Researcher: The target is a bacterial YgiT-type zinc finger protein, with this sequence: MTREYSACYFCGGEVKEQRLAREIWWQGTLHLIEGVPVGVCQQCGQKVILPEVAKVIDKMLVGEVSPDHFVQVPAYQFRDVEPVS

The starting design is this minibinder: SRLKRELPRALRLAQRKYGYLQSVTPDLIVFQFNRQSNAELFQRAMAPVGGIEVGPISLIIDLAAARRRSRRAHRRALRKIIRILRRLIALN

This is the structural model for those sequences.
Amino acid sequence: MTREYSACYFCGGEVKEQRLAREIWWQGTLHLIEGVPVGVCQQCGQKVILPEVAKVIDKMLVGEVSPDHFVQVPAYQFRDVEPVS
Amino acid sequence: SRLKRELPRALRLAQRKYGYLQSVTPDLIVFQFNRQSNAELFQRAMAPVGGIEVGPISLIIDLAAARRRSRRAHRRALRKIIRILRRLIALN
Repeated sequence: MTREYSACYFCGGEVKEQRLAREIWWQGTLHLIEGVPVGVCQQCGQKVILPEVAKVIDKMLVGEVSPDHFVQVPAYQFRDVEPVS
Repeated sequence: SRLKRELPRALRLAQRKYGYLQSVTPDLIVFQFNRQSNAELFQRAMAPVGGIEVGPISLIIDLAAARRRSRRAHRRALRKIIRILRRLIALN
């Protein structure tokens, strides 16, 4: 079903839906949710997640839906690095 | 208007401590909490604001009915939300 979006709250531009990944921290754990229907303002880029989408995300984060897969994320400690020559 | 500037500012400050602002429209606020204790704190604080729907992790504030009723009702709801947010941000 097509979702309807109001004009952008910040700039008044047109909002169109895209499927985007969202990275969400919940209870100290990072979650990746792929293919989230997100309204994106065509003028300023502001993003909108409608309530029905947010409710689905809630179910995923509380564990009502099992993860489809896990991803590995490289982790670094900040430090200066020498340029490659 | 002043409310157009004050609400985003208050919500950005709340993000520093409590979670993520997912969306703001003229009649809708969705905020995703980073911890359950913060969700419970907001659930209690926002209870006086009509149109609140709280999932296990997120706060959904729907102002469409107030907005359809009048600009005054909509602005009054926004001011109440901003007041509550400022109080929550000031905790500590």

How does it sit?

Modeller: Its first helix rests on the target's Y9 and F10, and its first strand lies against the target's strands around R22, I24 and I49. Binder Q36 meets target W26 and Q27, while binder residues 56 to 60 face the target helix running from P51 to V62. All structures and changes in binding here are computed, and none is measured.

Researcher: What does the binder mutation D27A do?

Modeller: It is predicted to be neutral. Neither aspartate nor alanine in this loop holds a steady contact with the target. Binder I57 slips off target V62, at no apparent cost.

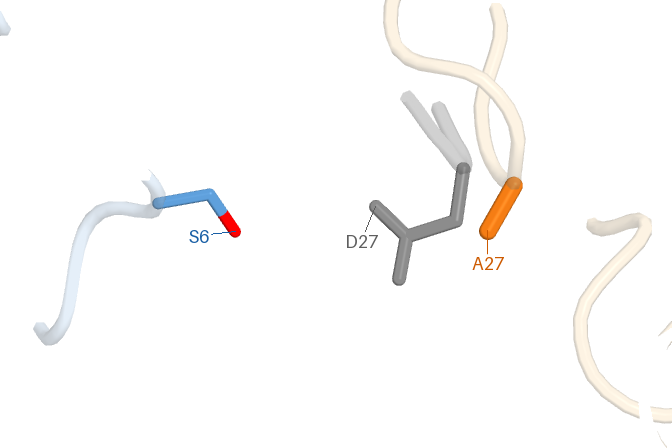
D27A near target S6, with the old side chain in gray, the new one in orange and target residues in blue. Here and below, any dashes link polar atoms that lie close in one sampled model; a bond that most other predictions lack is treated as absent in the text.

Researcher: And D27G, at the same position?

Modeller: The calculation again shows no real preference. Glycine makes no lasting contact either, so this side chain seems dispensable. The starting sequence remains the working design.

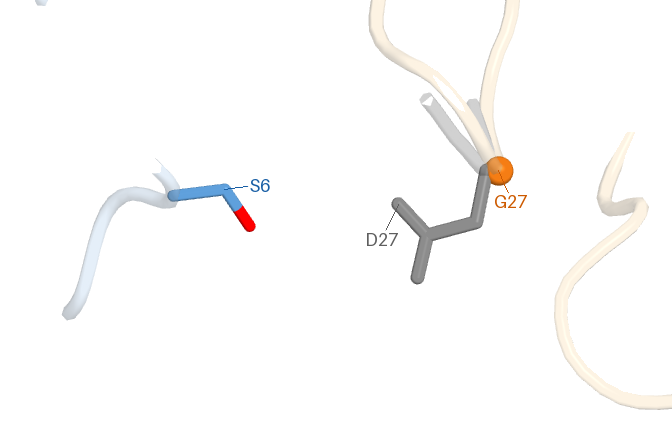
D27G, shown with target S6.

Researcher: What about V30K, in the second strand?

Modeller: The modelled interface deteriorates. Valine only grazes target I49 and A54, and lysine leaves the binder without a reliable pose. A long, charged side chain probably suits that nonpolar patch poorly.

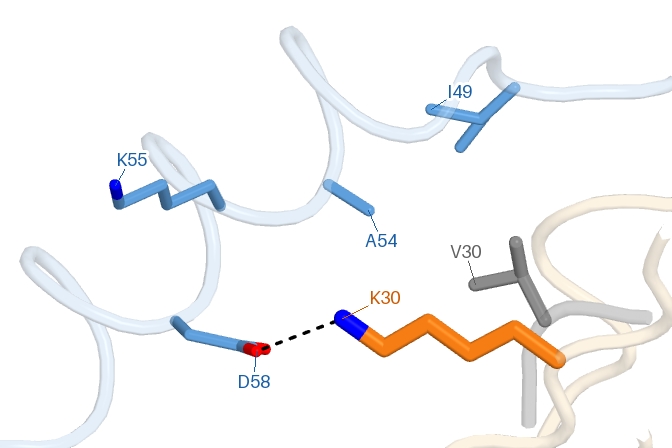
V30K with target I49, A54, K55 and D58.

Researcher: How does V24A fare, in the first strand?

Modeller: Predicted binding is about unchanged. Valine rests against target Y9, whereas the smaller alanine just brushes Y9 and F10. The extra packing appears to matter little here, and valine stays.

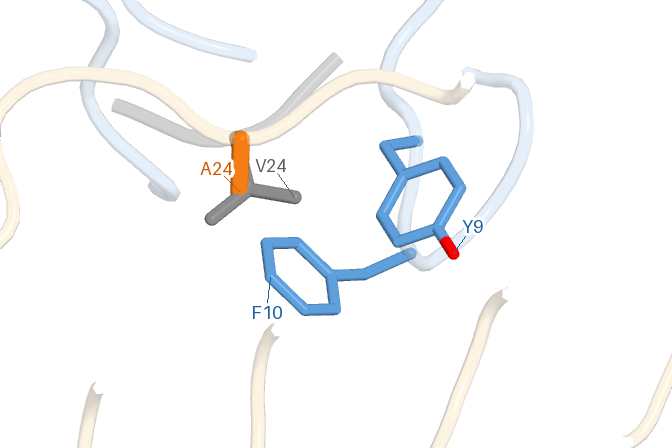
V24A beside target Y9 and F10.

Researcher: What happens with Y20E, in that same strand?

Modeller: It is predicted to improve binding. Tyrosine lies against target I24 and W25 and hydrogen-bonds to the W25 backbone. Glutamate trades this for a salt bridge with the positively charged target R22. Binder R35 also settles against target Q27, while binder P8 leaves target Y9 and F10, so the gain may reflect more than the charge pair. Y20E enters the working design.

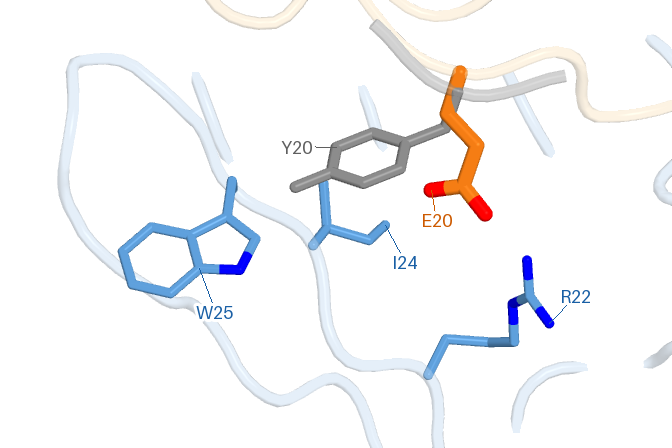
Y20E with target R22, I24 and W25.

Researcher: And Q36N, in the second helix?

Modeller: The calculation disfavors it. Glutamine sits against target W26, and its backbone hydrogen-bonds to target Q27. With asparagine, no dependable pose emerges. The amide remains but is one carbon closer to the backbone, so reach may matter.

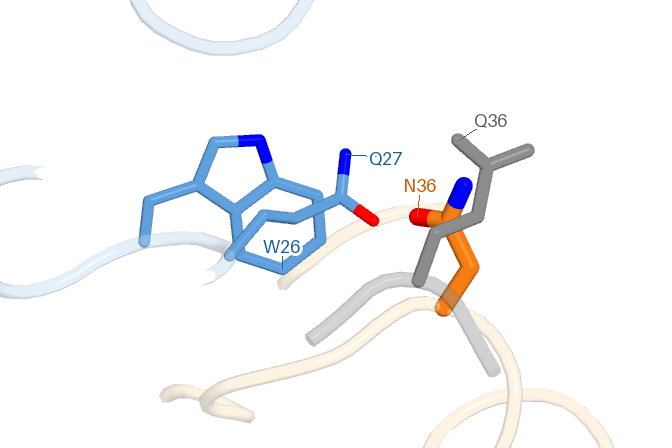
Q36N next to target W26 and Q27.

Researcher: What about its neighbor in the loop, with R35S?

Modeller: That candidate is less likely to bind, by the model. Arginine's long side chain lies along target Q27, and with serine the binder's placement becomes uncertain. Serine is presumably too short to supply that packing.

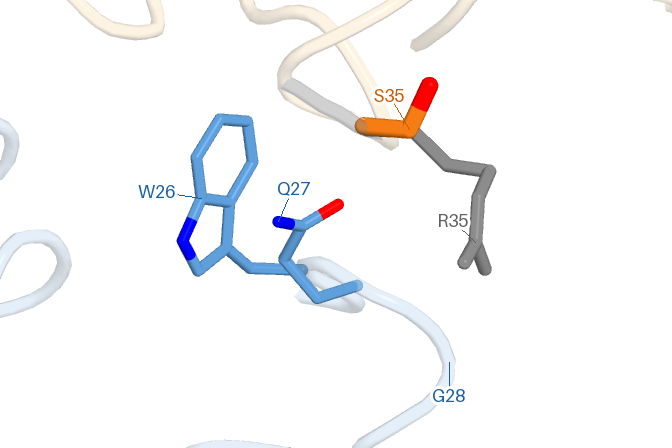
R35S with target W26, Q27 and G28.

Researcher: How does P56V do, in the loop after the third strand?

Modeller: It is predicted to be strongly deleterious. Proline nestles against target V62, and valine yields no trustworthy pose. Both are nonpolar, which suggests that the ring's shape or its hold on the backbone is what counts.

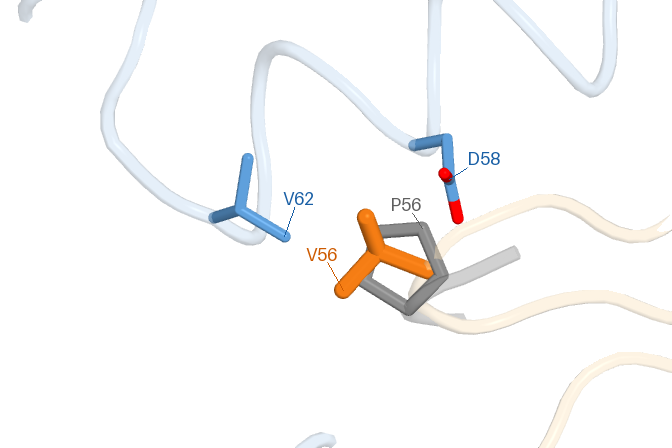
P56V near target D58 and V62.

Researcher: And V54P, in the third strand itself?

Modeller: The modelled interface improves greatly. Neither residue steadily touches the target, so direct contacts don't explain it. Elsewhere, binder P8 returns to target Y9 and F10, and binder K4 hydrogen-bonds to the Y9 backbone, while binder S23 and V30 lose packing on target I49 and P51, respectively. Proline may fix the local backbone in a shape that seats the binder better. The working design now carries Y20E and V54P.

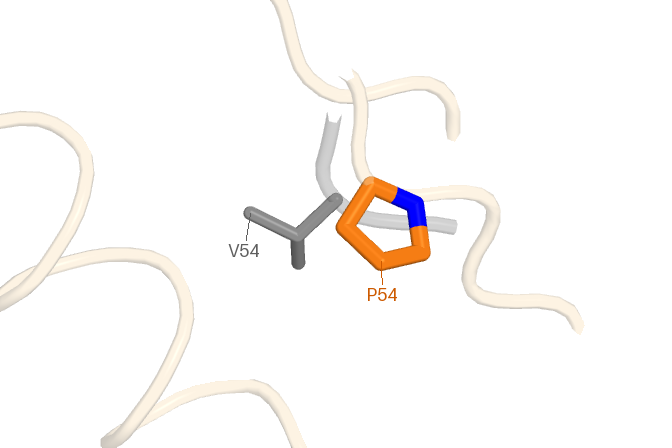
V54P, with no target residue close enough to be drawn.

Researcher: What does E20D do?

Modeller: It is predicted to impair binding. Glutamate's salt bridge with target R22 disappears, and aspartate finds no stable partner. The charge is the same, but the shorter side chain probably cannot reach. Binder L28 also comes away from target L50.

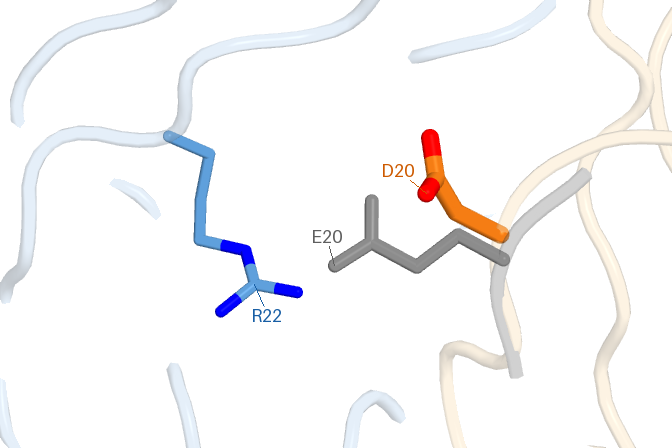
E20D, shown with target R22.

Researcher: And the loop mutation G55S?

Modeller: It is heavily disfavored by the calculation. Glycine hardly meets target D58, and serine adds a hydrogen bond to it. However, binder K4 loses its bond to the target Y9 backbone, and binder I60 parts from target K55. Glycine allows backbone angles that other residues resist, and this loop may need them more than it needs a new hydrogen bond.

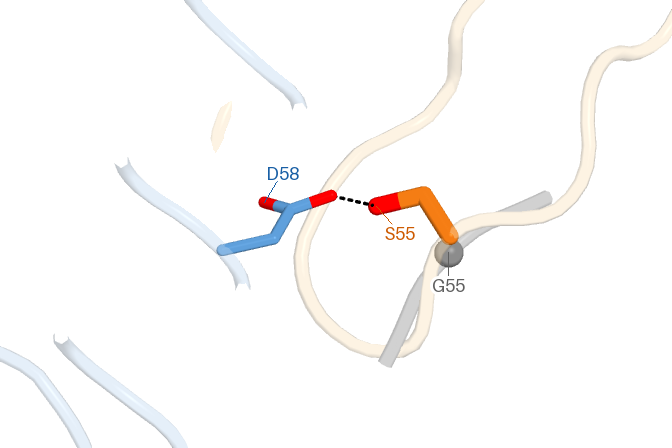
G55S beside target D58.

Researcher: What about I60N, in the fourth strand?

Modeller: The model rates this candidate less likely to bind. Isoleucine covers target P51 and K55, while asparagine keeps only P51, and binder P56 loses its packing on target D58. New contacts, including backbone pairing of binder Q22 with target I49, do not compensate. A proline ring and a lysine's hydrocarbon stem plausibly prefer a nonpolar partner.

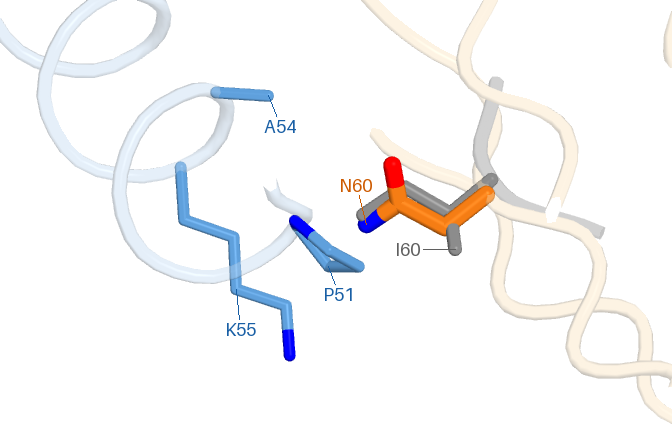
I60N with target P51, A54 and K55.

Researcher: How does P8W fare, in the first helix?

Modeller: The modelled interface deteriorates sharply. Proline fits against both target Y9 and F10, but tryptophan contacts only F10. Binder V24 also loses target F10, and binder P56 loses target D58, although the backbone of binder S58 gains a bond to D58. The bulky side chain may crowd a spot that suits a compact one.

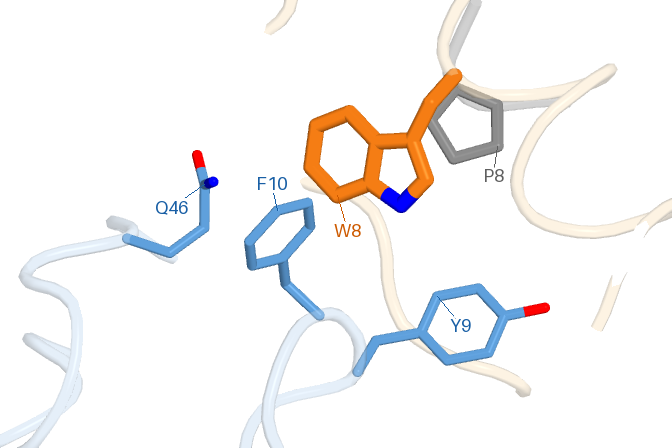
P8W among target Y9, F10 and Q46.

Researcher: And E20F?

Modeller: It is predicted to be highly beneficial. The salt bridge with target R22 goes, phenylalanine makes no steady target contact, and the pose shifts. Binder L7 now packs against target Y9 and L11 against target F10, while binder Q15 hydrogen-bonds to target Q46. Binder K4 lets go of Y9, and binder Q22 loses its bond to target R22.

The benefit thus seems indirect, perhaps from reseating the first helix on the target's aromatic pair, though the contacts don't show why phenylalanine causes it. F20 joins P54 in the working design.

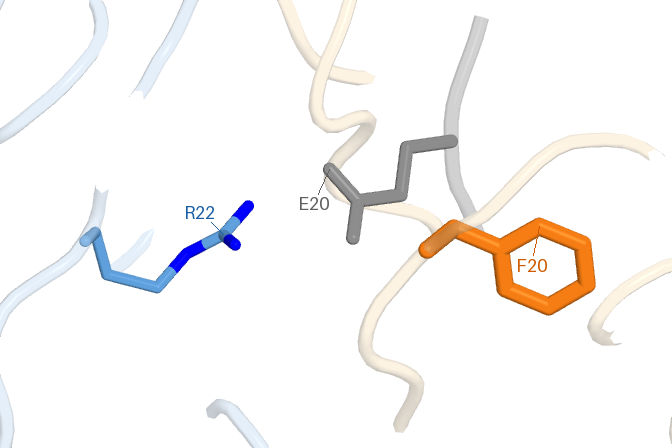
E20F, shown with target R22.

Researcher: What happens with F33R, in the second strand?

Modeller: It is predicted to impair binding severely. Phenylalanine hydrogen-bonds through its backbone to target R22, and arginine leaves no well-defined pose. The ring may support the binder's own fold, or a positive charge may be unwelcome near R22.

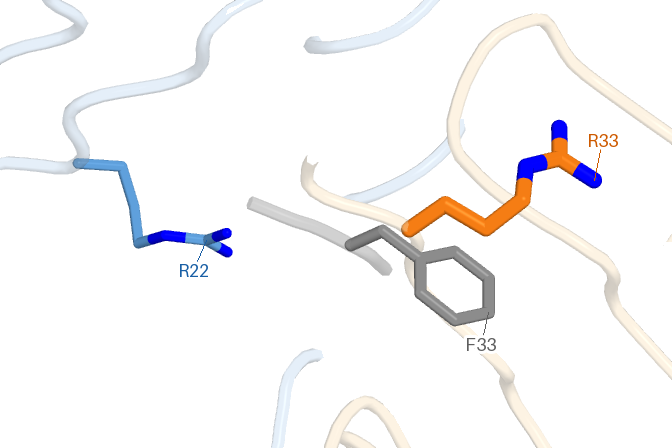
F33R near target R22.

Researcher: And Q36N, on the present working design?

Modeller: The calculation strongly disfavors it. Asparagine keeps the packing on target W26 and Q27, and its backbone bonds to Q27. However, glutamine's side-chain bond to the Q27 backbone is gone, as is the backbone pairing with target W25. The pose shifts, undoing the contacts of binder L7, L11 and Q15, while binder K4 and Q22 recover earlier ones. Both backgrounds point to a need for glutamine's length.

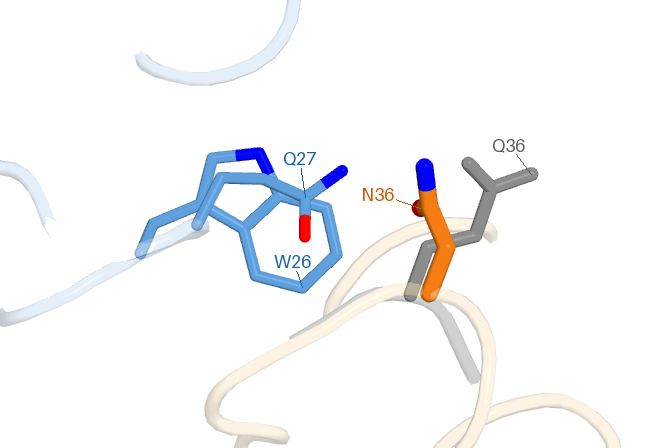
Q36N with target W26 and Q27, the old binder laid onto the new pose.

Researcher: Which design comes out best overall?

Modeller: The one carrying Y20F and V54P relative to the start. It is far more likely to bind, by the model, and its interface is predicted with confidence. Its sequence is: SRLKRELPRALRLAQRKYGFLQSVTPDLIVFQFNRQSNAELFQRAMAPVGGIEPGPISLIIDLAAARRRSRRAHRRALRKIIRILRRLIALN

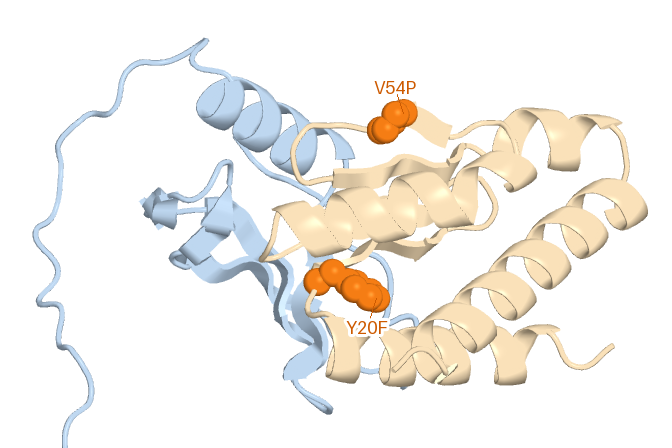
The whole final complex, with the target in pale blue, the binder in pale orange and side chains that differ from the start as orange spheres.

Researcher: So what does this target want from a binder?

Modeller: The predictions favor covering target Y9 and F10 with a helix face bearing binder L7, L11, R12 and a compact P8, with Q15 bonding to target Q46. Along the target's strands, they favor backbone pairing of binder Q22 with K47 and I49, and of binder N34 and Q36 with W25. Binder positions 35 and 36 do best with the long arginine and glutamine, beside target W25 to Q27.

Against the target helix, the favored design places nonpolar V30, P56, I57 and I60, edged by binder E53 pairing with target K55 and binder S58 with target D58. Binder F20, F33, P54 and G55 seem to matter largely through shape, while position 27 tolerates small residues and position 24 tolerates alanine.

The predictions argue against bulk at binder position 8, positive charge at 30 or 33, a polar residue at 60, shorter side chains at 35 or 36, and replacing G55 or P56. A new hydrogen bond or salt bridge is best judged by what happens to the rest of the modelled interface.